# A nanobody against a loop-rich face of a MaoC-like protein

How does a binder grip a surface where charged and nonpolar groups lie side by side? The MaoC-like domain-containing protein of Diplodia seriata poses this problem at a site built mostly from loops, with prolines and a valine among acidic and basic residues. Covering nonpolar atoms releases ordered water, but covering a polar group costs energy unless it finds a new partner. All structures and binding effects discussed here are inferred by computation, and none has been observed experimentally.

Target sequence: MFDIRPKHPPDFTHTLVPTPSLLFRYSALTFNAHAIHLDPHYCRTVEGHRNLLFHGPLSFSLLATLLQNNLPPGRRIAQLEYRNLAPLYCDEPVKLCGRKADTSPSNGKSGGKGDKYEVWAETPEGGLAVKGTAYVIAA

Starting nanobody sequence: QVQLAESGGGLVQPGGSLRLSCSASGGLFGITWVGWYRQAPGKQRELVASITLSRGDGTNYADSVKGRFTISRDNVEKRVYLEMNNLKPEDTAVYYCNAYRDGDEYWGQGTQVTVSS

Predicted starting complex, target first:
């Protein structure tokens, strides 16, 4: 396994199994025709990956969507930052996760960043593939 | 709707072998990935082996079972197998298969594997 794992259980999750058609559509929409997203033979023989790679920016978009769908009414994402830590693959489950970070007294007081959330994507092994921090404020 | 069923668990001595089977109602159509997870008492569920059923099938194993466990599929019987060799007491757990069809997640009820002298 990877030595980087989530430190806390999620409050909300969504799992998807990316398909080649999803990756093709995303590549088309973003004008990104890199073979790592489109050609499994290239992935295996040139890059040494077992399958097509899931796009980093797509994982960001899906994590943002997961978080937005799990916010109370009248709340919005003000900021979301992320890092890619390990590959995610086509035809395997990608578990998208989020949690409200443990309490900070930043809710409308000094500093005013908003409520802090952690979002991440897990490999099927339970390792961290994407890690992100979000701040959520009144809409 | 898919129903997953595991079979093949049991009691074996250390060094023994078992073969687990996972079947899906309606066969493997529309399933591109199957994982075998295990959960020992007081521990979190962990992935031990997985197989991608798409073109250019791929297998993956946890370090703790690599070289001892083999995951495979049988397209005739429409099953996924986990062949477990050289079993150790730390392999004792309930084993579950996990799969996805049309974006929905499915788990079996589990099959107990006990490795004890």
């Amino acid at each position: 396994m990877f030595d980087i794992r989530p430190k806390h259980p999620p409050d909300f999750t969504h799992t998807l199994v990316p398909t080649p058609s999803l990756l093709f559509r995303y590549s088309a929409l973003t004008f990104n025709a890199h073979a790592i997203h489109l050609d499994p033979h290239y992935c295996r023989t040139v890059e040494g990956h077992r399958n097509l790679l899931f796009h980093g920016p797509l994982s960001f978009s899906l994590l943002a969507t997961l978080l937005q769908n799990n916010l109370p009414p009248g709340r919005r994402i003000a900021q979301l930052e992320y890092r890619n830590l390990a590959p995610l693959y086509c035809d395997e489950p990608v578990k998208l996760c989020g949690r409200k970070a443990d309490t900070s007294p930043s809710n409308g007081k000094s500093g005013g960043k908003g409520d802090k959330y952690e979002v991440w994507a897990e490999t099927p092994e339970g390792g961290l593939a994407v890690k992100g921090t979000a701040y959520v404020i009144a809409a | 709707q898919v129903q997953l069923a595991e079979s093949g668990g049991g009691l074996v001595q250390p060094g023994g072998s078992l073969r687990l089977s996972c079947s899906a109602s309606g066969g493997l159509f529309g399933i591109t990935w199957v994982g075998w997870y295990r959960q020992a008492p007081g521990k979190q569920r962990e992935l031990v082996a997985s197989i991608t059923l798409s073109r250019g099938d791929g297998t993956n194993y946890a370090d703790s079972v690599k070289g001892r466990f083999t995951i495979s599929r049988d397209n005739v019987e429409k099953r996924v197998y986990l062949e477990m060799n050289n079993l150790k007491p730390e392999d004792t757990a309930v084993y579950y298969c996990n799969a996805y069809r049309d974006g929905d997640e499915y788990w079996g009820q589990g099959t107990q594997v006990t490795v004890s002298s």

Numbering runs sequentially along each chain rather than following an antibody scheme.

At the start, the binder's Trp33 in CDR1 rests on the target's Glu92, Pro93 and Pro124, and Tyr100 in CDR3 lies against the target's Thr15, Val17 and Pro93. The target's Asp91 meets binder residues Thr32 and Ser54, while the backbone of binder Arg55 hydrogen-bonds to target Arg44. From the framework, Tyr37, Leu47 and Asn60 engage the target's Pro124–Glu125 loop.

Each candidate is made from the working design, the best so far, and compared with it. Changes always refer to the binder.

## The Asp91–Pro93 loop and its surroundings

Swapping in p.Ser54Ala, in CDR2, is predicted to leave the nanobody a weaker binder. Serine hydrogen-bonds to the target's Asp91, whereas the alanine variant has no reliable bound pose. A methyl group offers a carboxylate no polar partner, which may explain the loss. Ser54 stays.

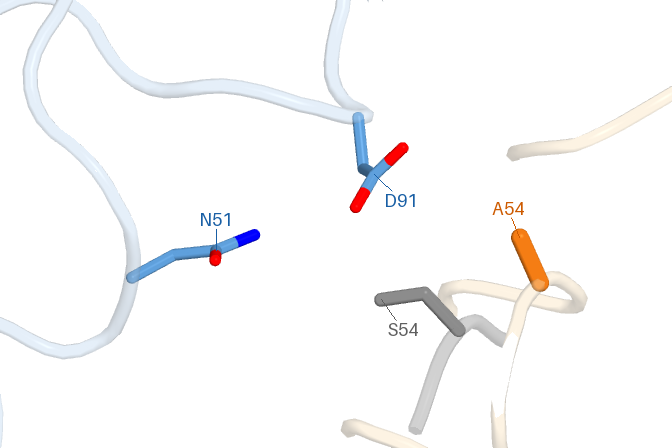
The p.Ser54Ala change beside target Asn51 and Asp91, with the old side chain in gray, the new one in orange and target residues in blue. Only one of the repeated predictions is pictured each time, with dashes for its possible hydrogen bonds; a bond that most other predictions lack is treated as absent in the text.

If the binder is given p.Trp33Met, it is expected to bind the target worse. Tryptophan spreads across target Glu92, Pro93 and Pro124, and with methionine the complex cannot be modelled confidently. Proline rings stack well against aromatic faces, and a flexible chain, though hydrophobic, is probably a poor substitute. The change is dropped.

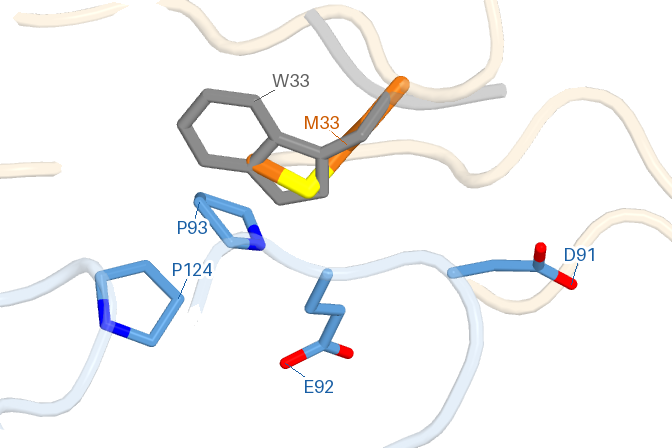
The p.Trp33Met change with target Asp91, Glu92, Pro93 and Pro124.

The CDR2 and CDR3 pair p.Thr52Tyr/p.Tyr100Trp weakens predicted binding. Thr52 only grazes target Asn51, Asp91 and Glu92, while Tyr100 covers Thr15, Val17 and Pro93. No dependable pose emerges once both are enlarged. Crowding is plausible, but this candidate cannot tell us at which position, and neither change is kept.

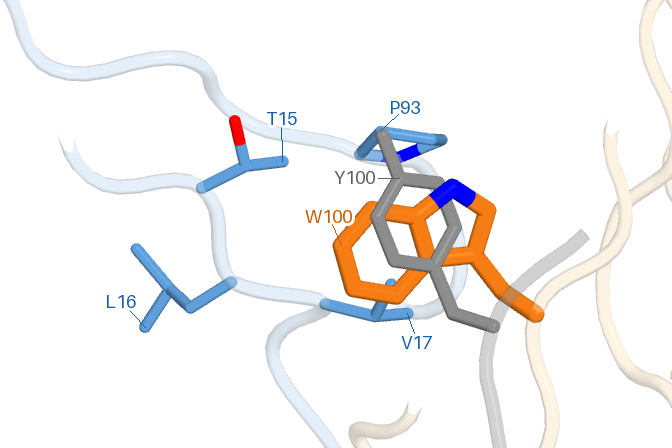
The p.Tyr100Trp change with target Thr15, Leu16, Val17 and Pro93.

Swapping in p.Trp33Arg/p.Tyr100Gly is also expected to make a weaker binder. Both aromatic rings that flank the target's Pro93 disappear, and the binder's placement becomes uncertain. Arginine could in principle pair with target Glu92, but glycine leaves nothing to cover Val17. The effects cannot be separated, and the starting sequence remains the working design.

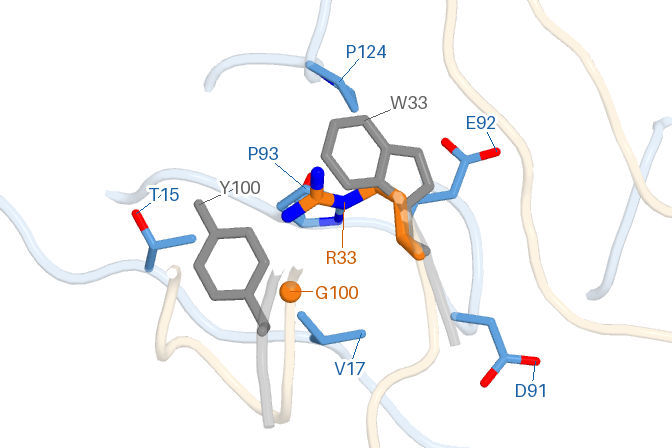
The p.Trp33Arg/p.Tyr100Gly variant laid onto the earlier design's pose, with target Thr15, Val17, Glu92, Pro93 and Pro124.

## The surface from Val17 to Pro124

Given p.Tyr100Phe, the binder is predicted to bind the target better. Phenylalanine touches the same target residues as tyrosine: Thr15, Val17 and Pro93. The only chemical difference is the hydroxyl, which may have been costly to place on this largely nonpolar patch. Phe100 enters the working design.

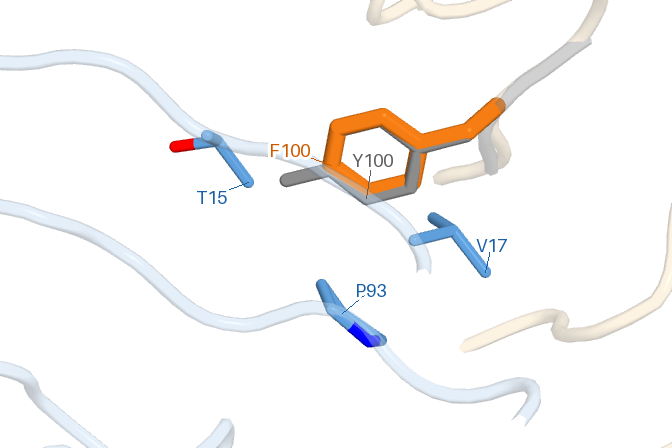
The p.Tyr100Phe change with target Thr15, Val17 and Pro93.

The CDR1 and CDR3 pair p.Trp33Phe/p.Gly103Ser strengthens computed binding. Phe33 retains tryptophan's contacts with target Glu92, Pro93 and Pro124. Where Gly103 merely brushed target Thr15, serine lies against Leu16 and hydrogen-bonds to the backbone of Val17.

Elsewhere, binder Arg55 settles against target Pro20 and binder Asn60 against target Arg50, while binder Thr32 loses its packing on Asp91 and a hydrogen bond to that residue's backbone. The new bond at 103 is an attractive explanation, but neither change is tested alone. Both are carried forward.

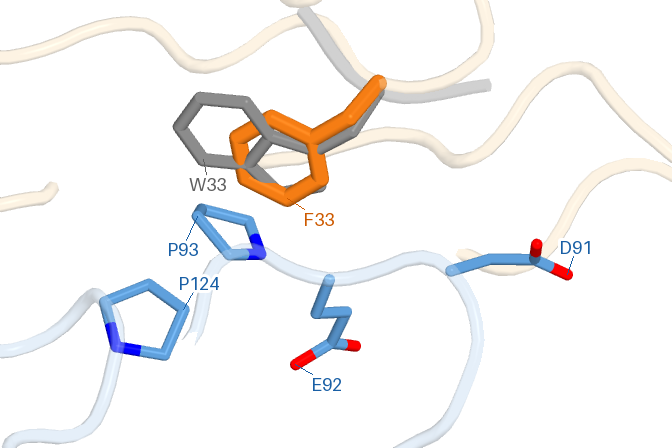
The p.Trp33Phe change with target Asp91, Glu92, Pro93 and Pro124.

## The polar rim around Asp91 and the Val17 backbone

Swapping in p.Thr32Arg/p.Thr52Arg leaves an about equally good binder in the prediction. Thr32 had only slight contact with target Val17 and Asp91. Arg32 forms a salt bridge with Asp91, hydrogen-bonds to the Val17 backbone and leans on Val17 and Thr19. Arg52 extends threonine's contact with Asp91 to Asn51 and Glu92, forming a salt bridge with the latter, but also approaches the target's positive Arg50.

More contacts need not mean a better design. Repulsion and the cost of dehydrating and ordering long charged chains may cancel the gains. The working design keeps both threonines.

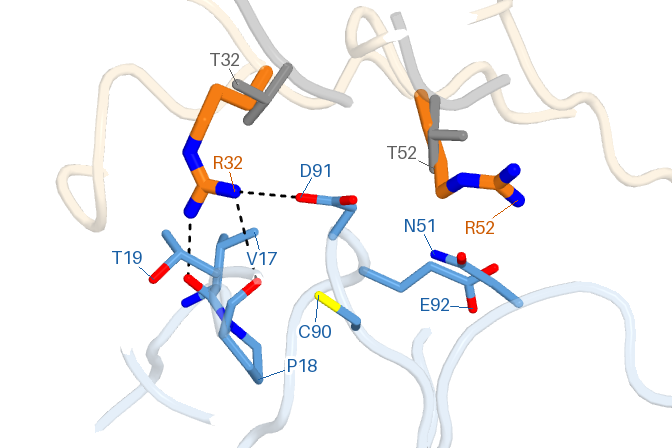
The p.Thr32Arg/p.Thr52Arg changes with target Val17, Thr19, Asn51, Asp91 and Glu92.

If the binder receives p.Ser103Tyr, it is predicted to bind much worse. Serine sits against target Leu16 and bonds to the Val17 backbone, but the tyrosine variant yields no trustworthy complex. Tyrosine also has a hydroxyl, yet holds it at the far end of a bulky ring, probably too far out to make the same bond. Ser103 stays.

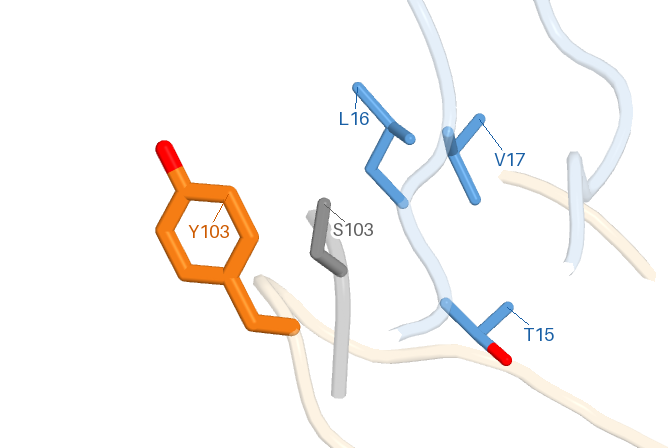
The p.Ser103Tyr change with target Thr15, Leu16 and Val17.

The CDR1 and CDR2 pair p.Phe33Asp/p.Ser54Phe greatly weakens predicted binding. It replaces the ring on target Pro93 and Pro124 with a negative charge near Glu92, and the hydroxyl bonded to Asp91 with a nonpolar ring. No convincing pose results. Either mismatch could be responsible, and the pair is discarded.

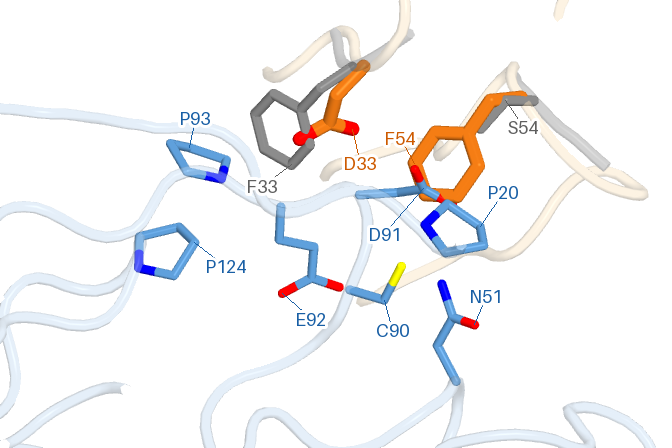
The p.Phe33Asp/p.Ser54Phe variant laid onto the earlier design's pose, with target Asp91, Glu92, Pro93 and Pro124.

Swapping in p.Thr52His is expected to leave a far weaker binder. Threonine rests against target Asp91, and with histidine the binder has no well-defined placement. Size alone is an unlikely cause, since arginine was accommodated here alongside Arg32. Together with the earlier tyrosine candidate, this suggests that a rigid ring fits poorly where a flexible chain can bend away. Thr52 is retained.

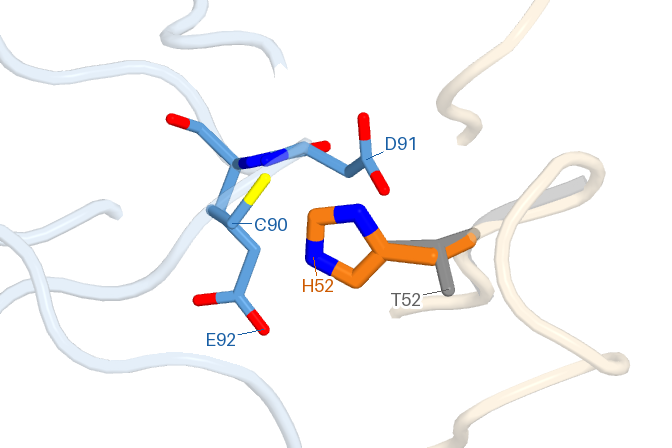
The p.Thr52His variant laid onto the earlier design's pose, with target Cys90, Asp91 and Glu92.

## The Thr15–Val17 stretch

Given p.Phe100Trp, the binder is predicted to bind about as well as before. The larger ring still covers target Thr15, Val17 and Pro93. Binder Arg55 gains contact with target Pro40, and the backbone of binder Gly56 bonds to target Arg44, but Ser103 loses its hold on Leu16 and Val17. This looks like an even trade, and Phe100 stays.

The tolerance of tryptophan also points to Tyr52 as the likelier problem in the earlier pair, although the surrounding sequence now differs.

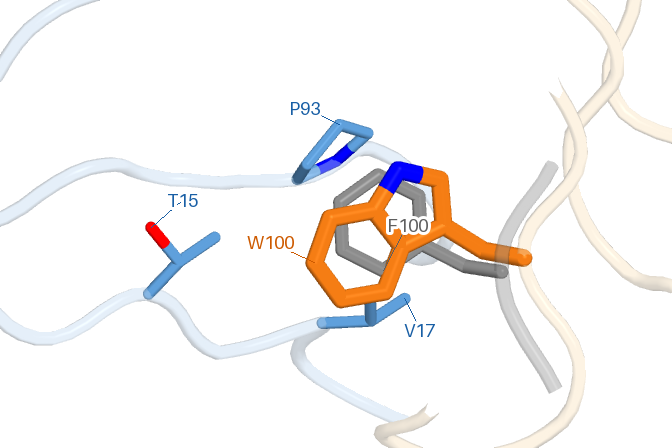
The p.Phe100Trp change with target Thr15, Val17 and Pro93.

The CDR3 pair p.Phe100Gly/p.Asp102Glu sharply weakens computed binding. Phe100 covered target Thr15, Val17 and Pro93, whereas Asp102 only skimmed Val17, and the variant cannot be placed with confidence. Losing the ring is the more obvious suspect, but the longer acidic side chain may contribute. Neither change is kept.

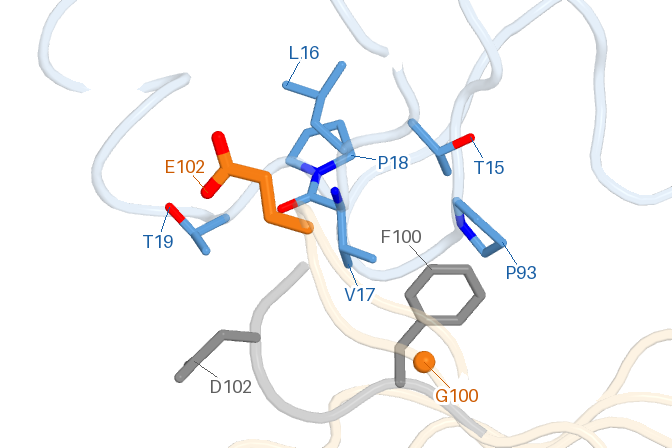
The p.Phe100Gly/p.Asp102Glu variant laid onto the earlier design's pose, with target Thr15, Leu16, Val17 and Pro93.

Swapping in p.Thr32Val/p.Asp102Ser is predicted to make a much stronger binder. The contacts do not explain this: before and after, position 32 only grazes target Val17 and Asp91, and position 102 only grazes Val17. Replacing a hydroxyl with a methyl and removing a charge might make this edge cheaper to dehydrate, or might favor the bound shape of the CDRs. Both changes join the working design and share the credit.

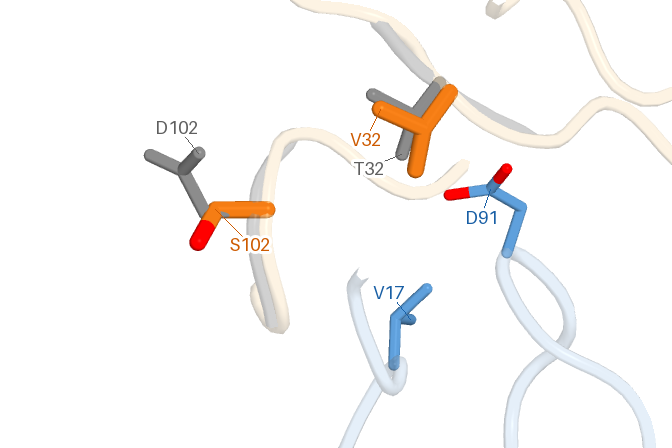
The p.Thr32Val/p.Asp102Ser changes with target Val17 and Asp91.

## CDR2 facing Asp91, Arg50 and Asn51

If the binder is given p.Ser54His, its predicted binding is essentially no different. Serine's hydrogen bond to target Asp91 gives way to a glancing contact, while binder Val32 closes in on target Val17 and Asp91. That hydrogen bond therefore seems dispensable in this background. The added packing may compensate, or polar histidine may suit the acidic surroundings better than alanine did. Ser54 remains.

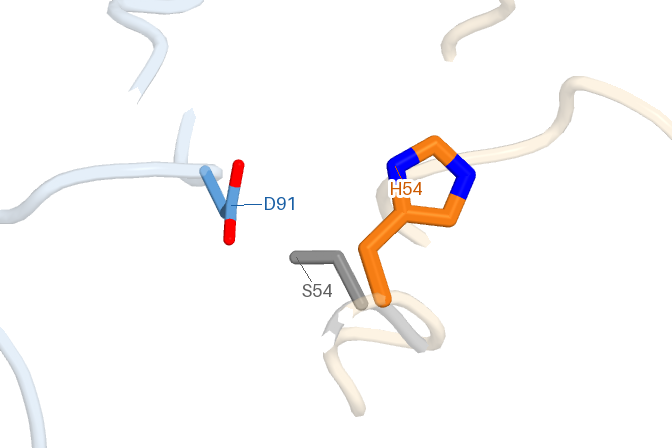
The p.Ser54His change beside target Asp91.

The CDR2 change p.Gly58Ile strengthens predicted binding. Glycine makes no persistent contact with the target, whereas isoleucine lies against Arg50 and Asn51, and binder Val32 now rests on target Val17. Even polar residues have carbon-rich stems, and covering them probably supplies the gain, perhaps helped by a stiffer binder backbone. Ile58 is kept.

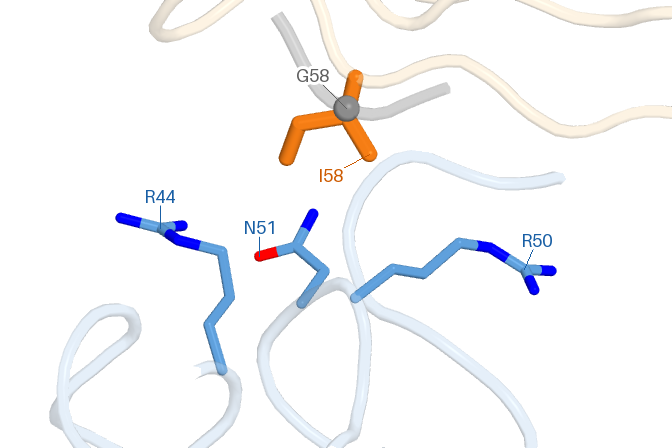
The p.Gly58Ile change with target Arg44, Arg50 and Asn51.

## The assembled interface

The best design overall carries p.Thr32Val/p.Trp33Phe/p.Gly58Ile/p.Tyr100Phe/p.Asp102Ser/p.Gly103Ser. It is predicted to bind far better than the starting nanobody, with a confidently modelled interface.

Final nanobody sequence: QVQLAESGGGLVQPGGSLRLSCSASGGLFGIVFVGWYRQAPGKQRELVASITLSRGDITNYADSVKGRFTISRDNVEKRVYLEMNNLKPEDTAVYYCNAFRSSDEYWGQGTQVTVSS

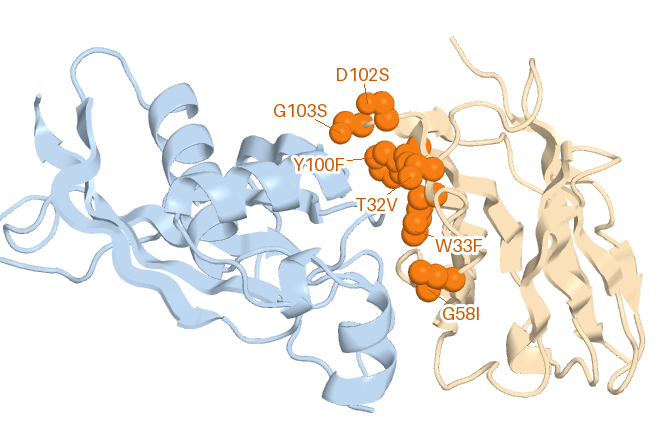
The whole final complex, with the target in pale blue, the binder in pale orange and side chains that differ from the start as orange spheres.

The predictions favor aromatic rings at binder positions 33 and 100, covering the target's Pro93 along with Pro124 on one side and Val17 on the other. Phenylalanine serves at both, and tryptophan does about as well at 100. Around them, the models favor isoleucine at 58 against target Arg50 and Asn51, and valine at 32 combined with neutral serine at 102.

Small polar side chains suit the rim: Thr52 and Ser54 at the target's Asp91, and Ser103 at its Val17 backbone. Framework residues Tyr37, Leu47 and Asn60 keep their contacts with the Pro124–Glu125 loop, though no candidate varies them.

The predictions argue against giving up either central ring, placing a ring at 52 or 103, or reducing 54 to alanine. Arginines at 32 and 52 add salt bridges without a computed benefit, so close nonpolar cover with a few well-placed hydrogen bonds appears to suit this target best.